Substitutions in a minibinder against a MarR family regulator

The target is a DNA-binding transcriptional regulator of the MarR family, from Halanaerobiales.

Target sequence: MNLNQEIMNLNKETRDIDNLIRDINKYLVQFTKRNLKKNGLTMPRFKVLWNIKKNQPVNMSFLHKKMYMANSTLTVIVDKLVDEKFVKRYRSPEDRRVVLLELTESGDKLLCKMIYVRQSFLEKALIDLDLQEQDEVIESISSVRNNLEGLLKKGDDVDECR

Starting minibinder sequence: MPAFTKEHPGYAKLFNIIVGNLEELKENEYLTEEEKEEAQEVIEELQEEKTFKEAFIKANEFVQEVADYPDVQPIVESMLEIEKQMLEIEKELQ

In silico complex, binder last:
């Protein structure tokens, strides 16, 4: 109740967009977790597989920087994925001191299956939008994302000047 | 080489922060009722862990399971700070 006064100082469209983003994220997370569970995965294991796929071969230092996750937890997750043969760990041919991670064939297949499942759910949510309307959603979301990225960069530039 | 266990004077303080974080998750409007029940189960399971590291990892696996929900980020940050303090204590025990 006390927060209602401050929220009402923003325009209605900003408040509506914020609430919609939070709700959409909630439903995508809930659906994804339900289907991960059916396939023996957790959300953090899924995110580790996806980050390895996007950037492989990678080392643990890269994953630590990329993922906002306690190092002890990340290590346990990677060790479990290696034990389950979804991730392979090997020494770099170019520098044997460097240990690299990649998905195995089975890890890649599992990851691709779960990405497909998640995106198919989203596609069903778009069924009432024709192609033009879908393009308009893409344009609007892209503009908001780009503007947010720019505002964060301007904050860095302003801090450096001060 | 002694482990960071309940006998250490720093254990209870950090453990209580972990439990407080999990209790706060039970109040998050975006967690499902099943996820709130899971948080309670984790709280109970932590009592049985033998080392702080085992308790931390179990709790943090749950926090990471729900980390993408709105309003969970401050709890993720709290867990990162707890890990930092855990590692400092473990280094001292070496």
């Amino acid at each position: 109740m006390n927060l209602n006064q401050e929220i009402m100082n923003l325009n209605k469209e900003t408040r509506d967009i914020d609430n919609l983003i939070r709700d959409i994220n909630k439903y995508l997370v809930q659906f994804t977790k339900r289907n991960l569970k059916k396939n023996g995965l957790t959300m953090p294991r899924f995110k580790v597989l996806w980050n390895i796929k996007k950037n492989q071969p990678v080392n643990m230092s890269f994953l630590h920087k990329k993922m906002y996750m306690a190092n002890s937890t990340l290590t346990v997750i990677v060790d479990k994925l290696v034990d389950e043969k979804f991730v392979k760990r090997y020494r770099s041919p170019e520098d044997r001191r460097v240990v690299l991670l990649e998905l195995t064939e089975s890890g890649d297949k599992l990851l691709c299956k779960m990405i497909y499942v998640r995106q198919s759910f989203l596609e069903k949510a778009l069924i009432d939008l024709d192609l033009q309307e879908q393009d308009e959603v893409i344009e609007s979301i892209s503009s908001v994302r780009n503007n947010l990225e720019g505002l964060l960069k301007k904050g860095d530039d302003v801090d450096e000047c001060r | 080489m002694p482990a960071f266990t309940k006998e250490h004077p720093g254990y209870a303080k950090l453990f209580n922060i972990i439990v407080g974080n999990l209790e706060e998750l039970k109040e998050n409007e975006y967690l499902t009722e099943e996820e709130k029940e899971e948080a309670q189960e984790v709280i109970e399971e932590l009592q049985e862990e033998k080392t702080f590291k085992e308790a931390f990892i179990k709790a943090n696996e749950f926090v990471q399971e729900v980390a993408d929900y709105p309003d969970v980020q401050p709890i993720v940050e709290s867990m990162l700070e707890i890990e930092k303090q855990m590692l400092e204590i473990e280094k001292e025990l070496q």

All structures and binding effects here are computed rather than measured, and may be mistaken.

With the starting design as the reference, the first mutant changes proline 70 to tryptophan in a binder loop, and it ranks worse. Both side chains lie against target Arg22, but that arginine now loses its hydrogen bond with binder Tyr30 and its salt bridge with binder Asp71. The bulky indole ring probably disturbs the polar contacts around it.

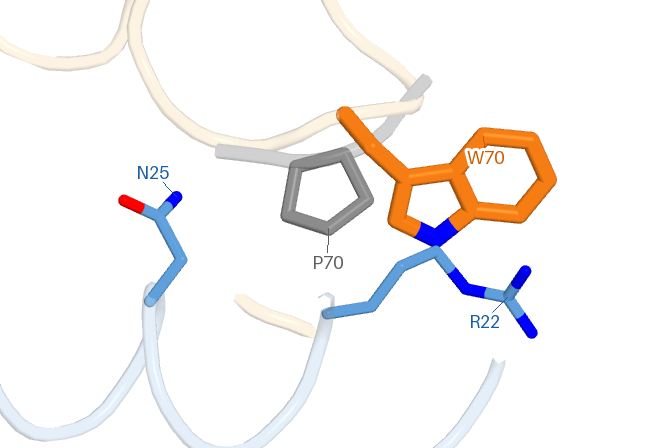
Proline 70 to tryptophan near target Arg22 and Asn25, with the old side chain in gray, the new one in orange and target residues in blue. Dashes in these pictures mark polar contacts in a single prediction; only those that persist from model to model count as bonds in the text.

Changing glutamate 65 to histidine, in binder helix 3, is predicted to diminish binding greatly. The glutamate forms a salt bridge with target Lys33, rests against target Thr42, Met43 and Pro44, and hydrogen bonds to the Met43 backbone. Histidine keeps that hydrogen bond but gives up the salt bridge and part of the packing. Contacts also shift elsewhere, though the missing negative charge is a likely cause.

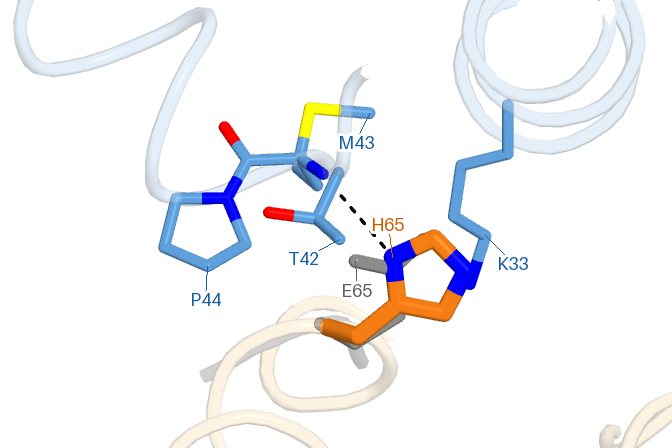
Glutamate 65 to histidine, with target Lys33, Thr42, Met43 and Pro44.

In binder helix 2, the substitution of glutamate 35 to glutamine ranks far worse. The salt bridge to target Lys33 gives way to a glancing contact. Since the amide is nearly the same size as the carboxylate it replaces, the comparison points to charge as the property that matters.

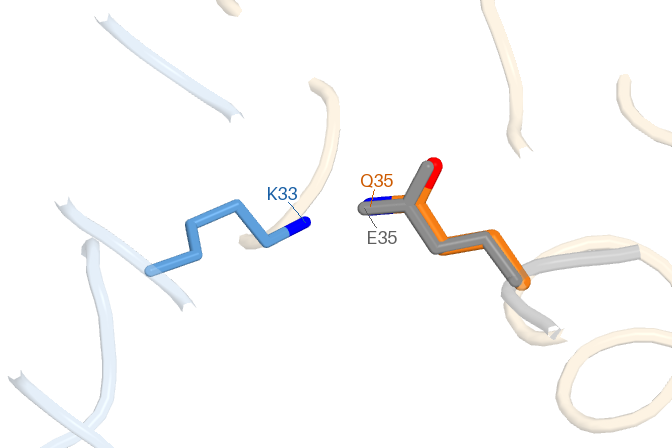
Glutamate 35 to glutamine beside target Lys33.

The same exchange in helix 3, glutamate 61 to glutamine, is predicted to be tolerated. A salt bridge to target Lys80 disappears, and the glutamine only grazes target Pro44, Thr73 and Val76. This ion pair appears to be worth much less than those at target Lys33. With no gain, the reference stays as it is.

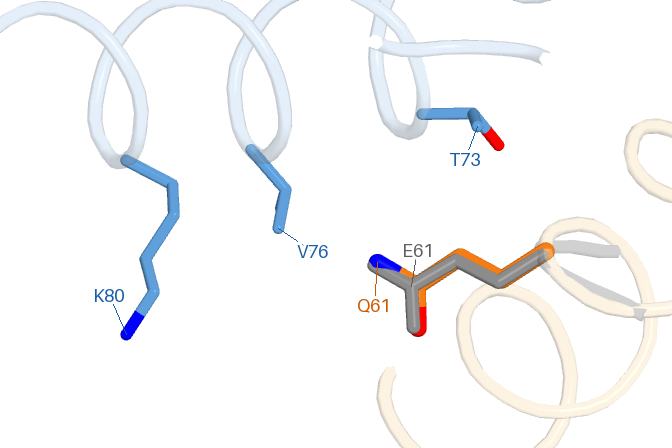
Glutamate 61 to glutamine, shown with target Thr73, Val76 and Lys80.

When the binder changes glutamate 65 to arginine, the modelled interface deteriorates sharply. Arginine still touches target Thr42 and Pro44, and a backbone hydrogen bond links it to target Lys33, but the salt bridge and the hydrogen bond to the target Met43 backbone are gone. Together with the histidine mutant, this suggests that the site needs an acid.

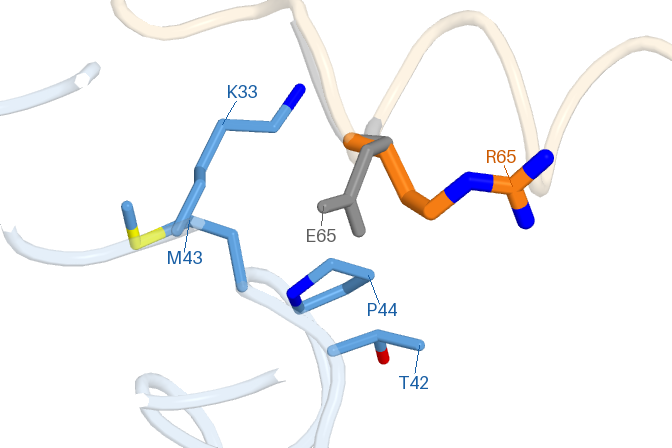
Glutamate 65 to arginine among target Lys33, Thr42, Met43 and Pro44.

With isoleucine 57 to arginine, also in helix 3, predicted binding is weaker. Isoleucine sits against target Ser72 and Val76, whereas arginine finds no lasting partner, and binder Glu61 loses its salt bridge to target Lys80. A long, charged side chain seems a poor replacement for a compact hydrophobic one on this patch.

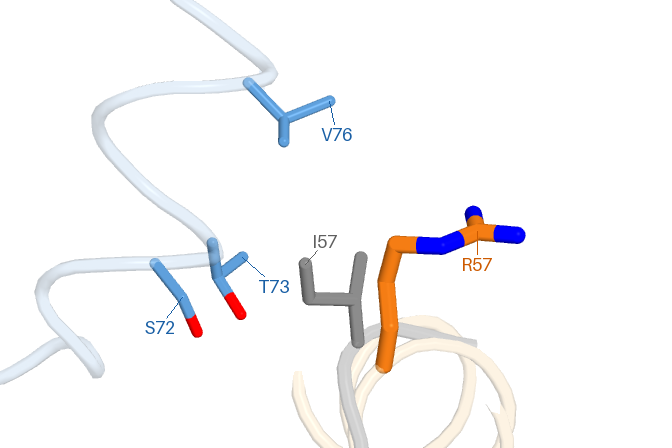
Isoleucine 57 to arginine, with target Ser72, Thr73 and Val76.

Shortening glutamine 64 to serine in the same helix is predicted to be damaging. Glutamine reaches both Pro44 and Met69 of the target, while serine touches only Pro44. Both side chains are polar and neutral, so the loss of reach is the likely explanation.

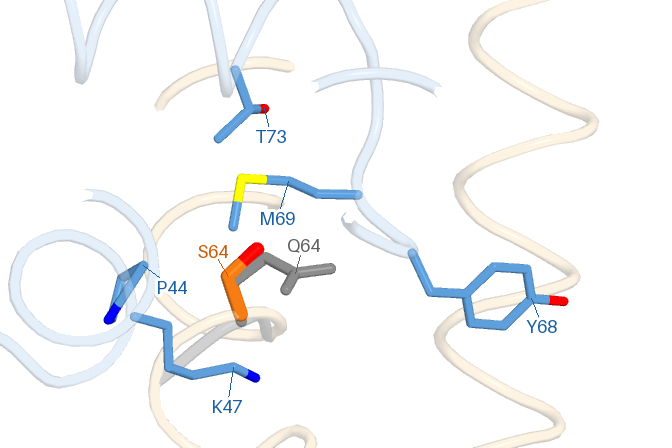
Glutamine 64 to serine amid target Pro44, Lys47, Tyr68, Met69 and Thr73.

Back in helix 2, glutamate 35 to aspartate is predicted to boost binding. Either acid forms a salt bridge with target Lys33, so the contacts alone do not explain the gain. One possibility is that the shorter side chain gives up less freedom of movement when it pairs with the lysine. Asp35 is carried forward in the new reference.

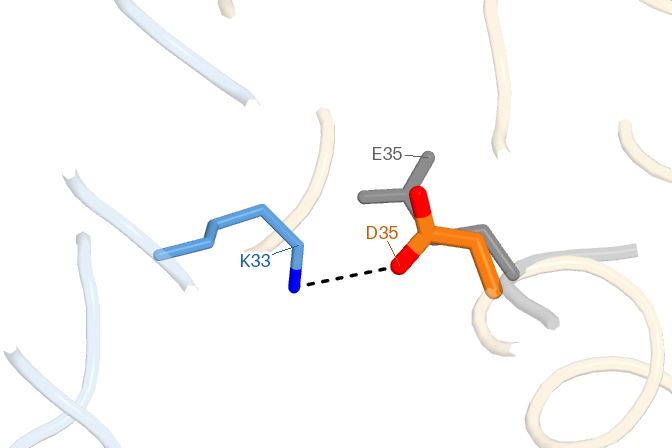
Glutamate 35 to aspartate beside target Lys33.

Swapping isoleucine 57 to leucine in helix 3 leaves predicted binding about the same. Leucine preserves the contacts with target Ser72 and Val76 and also touches Thr73. The patch apparently accepts either branching pattern in a hydrophobic side chain of this size, and the reference keeps Ile57.

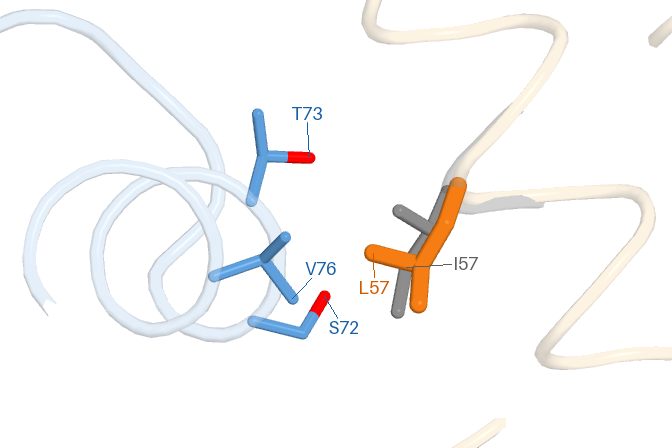
Isoleucine 57 to leucine, with target Ser72, Thr73 and Val76.

In the loop after helix 3, tyrosine 69 to phenylalanine ranks about level with the reference and is not adopted. The ring still lies along target Lys26, Val29 and Gln30 and now meets Lys33 too, while binder Tyr30 loses its hydrogen bond to target Arg22. The hydroxyl at position 69 seems to contribute little.

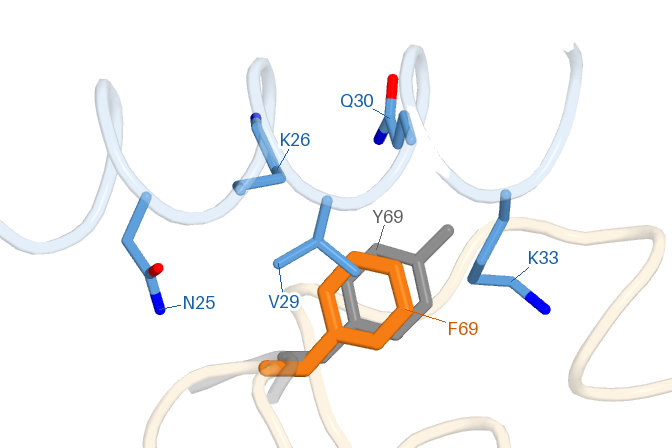
Tyrosine 69 to phenylalanine alongside target Asn25, Lys26, Val29, Gln30 and Lys33.

Changing tyrosine 69 to arginine makes predicted binding much weaker. Of the ring's partners on the target, only Val29 remains, and the new positive charge sits close to target Lys33. Salt bridges appear from binder Glu34 to target Arg34 and from binder Glu38 to target Lys33, but lost aromatic packing and charge repulsion probably outweigh them.

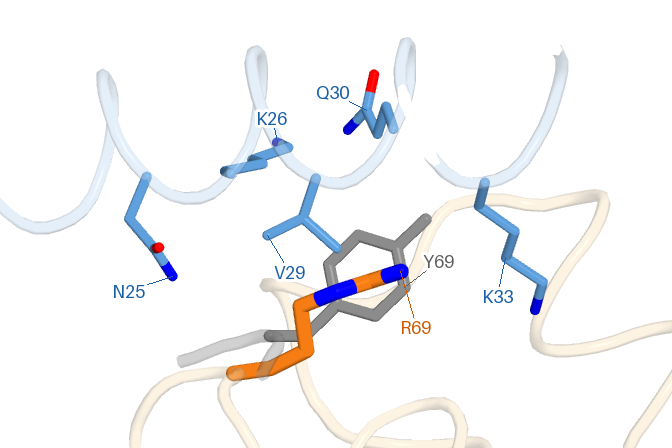
Tyrosine 69 to arginine alongside target Asn25, Lys26, Val29, Gln30 and Lys33.

At the neighbouring loop position, proline 70 to glutamate is predicted to be tolerated, without benefit. Glutamate stays against target Arg22 and adds a salt bridge to it. That arginine already pairs with binder Asp71 in the starting design, which may leave little for another acid to gain. The reference retains Pro70.

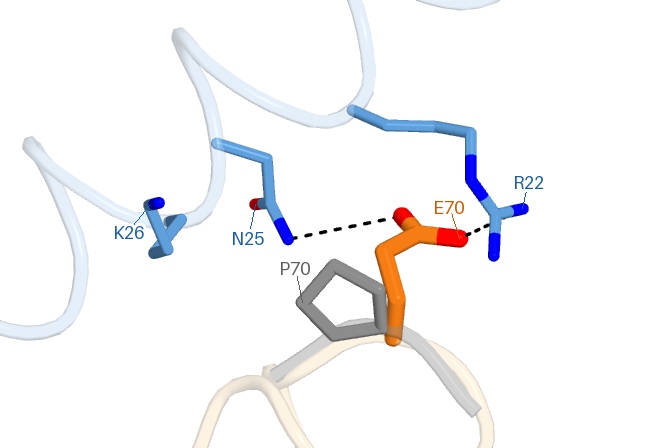
Proline 70 to glutamate near target Arg22, Asn25 and Lys26.

The helix 3 substitution glutamine 64 to asparagine ranks about the same, so Gln64 stays. In the current reference the glutamine also hydrogen bonds to the backbone of target Tyr68. Asparagine loses that bond but, unlike serine, still touches both target Pro44 and Met69. Spanning those residues appears to matter more than the hydrogen bond.

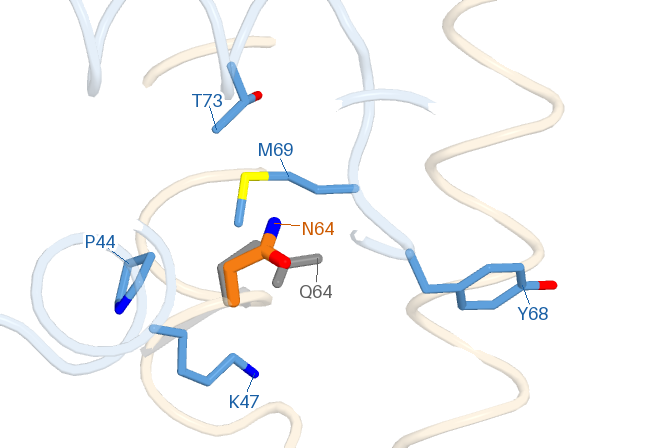
Glutamine 64 to asparagine amid target Pro44, Lys47, Tyr68, Met69 and Thr73.

With glutamate 61 to leucine in helix 3, the modelled interface improves. Leucine trades the salt bridge with target Lys80 for packing against target Thr73 and Ile77, and binder Glu38 gains a salt bridge to target Lys33. Removing the charge with glutamine makes little difference, so the benefit plausibly comes from covering nonpolar surface. Leu61 joins Asp35 in the reference.

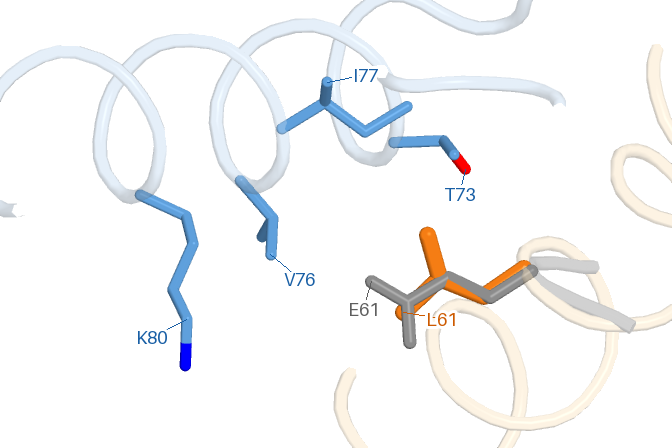
Glutamate 61 to leucine, shown with target Thr73, Val76, Ile77 and Lys80.

A turn further along the helix, glutamate 65 to aspartate has little effect on predicted binding and is not carried forward. Aspartate no longer rests against target Thr42 and Met43, yet it keeps the salt bridge to target Lys33 and the hydrogen bond to the Met43 backbone. Set beside histidine and arginine, it supports the inference that charge counts for more than length here.

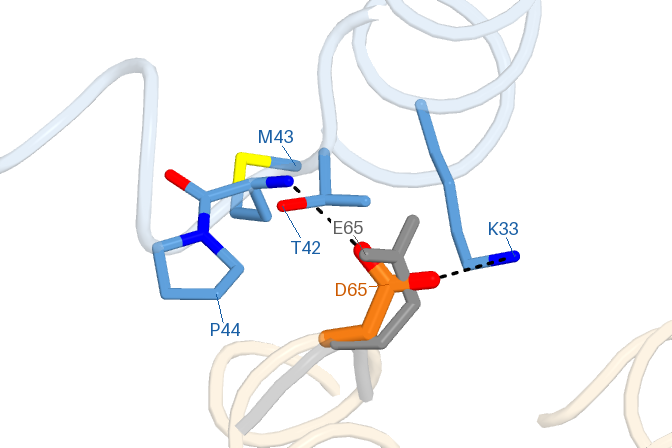
Glutamate 65 to aspartate among target Lys33, Thr42, Met43 and Pro44.

In binder helix 4, glutamate 83 to leucine is predicted to be severely damaging. Glutamate hydrogen bonds to the backbone of target Asn71 and Ser72 and to the Ser72 side chain, at the start of a target helix. Leucine keeps only the contact with target Ala70, and binder Leu80 parts from target Met69. A hydrophobic side chain may screen the polar helix end from water while offering it no hydrogen bonds in return.

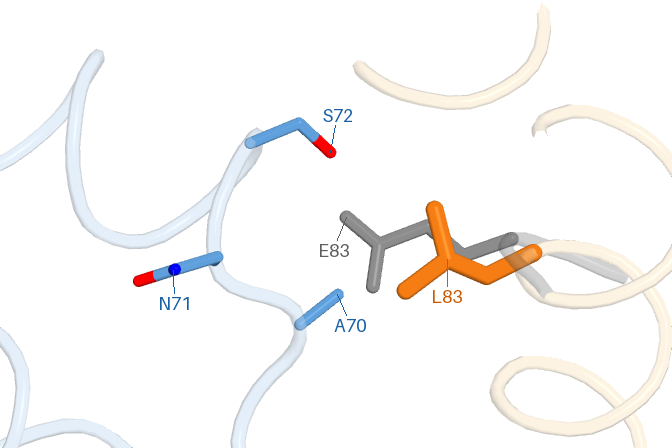
Glutamate 83 to leucine next to target Ala70, Asn71 and Ser72.

Converting asparagine 60 to aspartate in helix 3 is predicted to be advantageous. The hydrogen bond to target Thr73 persists, and the side chain now also nestles against that threonine. Among other shifts, binder Gln64 gains a hydrogen bond to the backbone of target Tyr68, and binder Glu38 loses its salt bridge to target Lys33. A carboxylate may be a better partner for the threonine than an amide is. Asp60 enters the reference.

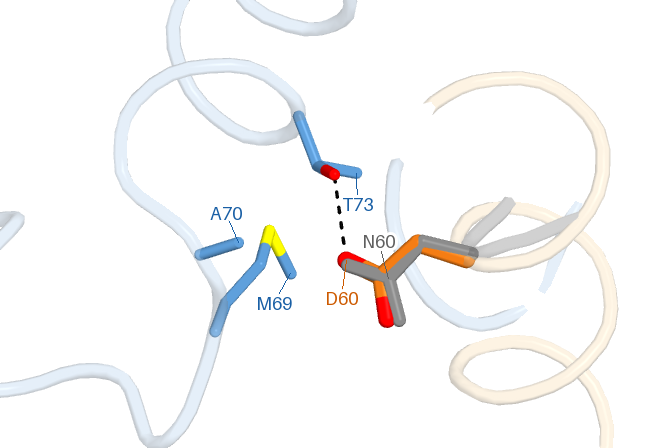
Asparagine 60 to aspartate, with target Met69, Ala70 and Thr73.

Against this reference, glutamate 83 to serine in helix 4 ranks about the same and is not kept. Serine makes none of the glutamate's hydrogen bonds and only brushes target Ala70 and Ser72. Losing those bonds is therefore unlikely to explain the leucine result by itself. Nonpolar bulk at a polar site fits both mutants better, although their references differ at position 60.

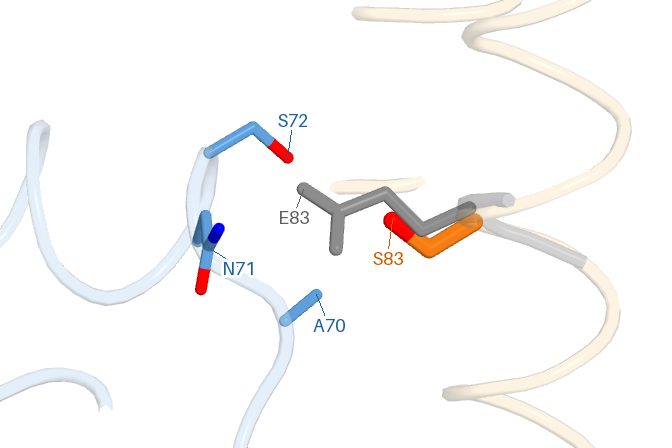
Glutamate 83 to serine next to target Ala70, Asn71 and Ser72.

The best design overall combines glutamate 35 to aspartate, asparagine 60 to aspartate and glutamate 61 to leucine. It ranks far better than the starting design, and its interface is predicted with confidence.

Final minibinder sequence: MPAFTKEHPGYAKLFNIIVGNLEELKENEYLTEEDKEEAQEVIEELQEEKTFKEAFIKADLFVQEVADYPDVQPIVESMLEIEKQMLEIEKELQ

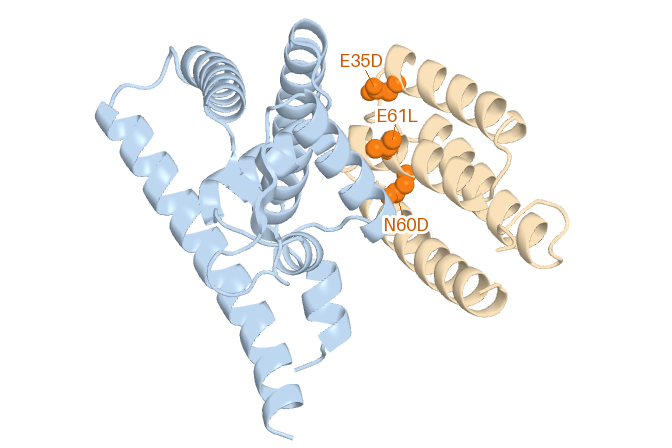
The whole final complex, with the target in pale blue, the binder in pale orange and the side chains that differ from the start as orange spheres.

For this target, the predictions favor acids at binder positions 35 and 65, both facing target Lys33, with aspartate preferred at 35 and either acid serving at 65. Along the target helix bearing Ser72, Thr73, Val76 and Ile77, they favor isoleucine or leucine at binder position 57, aspartate at 60 and leucine at 61. Binder position 64 suits an amide long enough to span target Pro44 and Met69, and binder position 69 suits an aromatic ring lying along target Lys26, Val29 and Gln30. The binder can carry proline or glutamate at 70, and glutamate or serine at 83.

The predictions disfavor removing the negative charge at binder position 35 or 65, placing arginine at 57, 65 or 69, shortening 64 to serine, and adding hydrophobic bulk in the form of tryptophan at 70 or leucine at 83.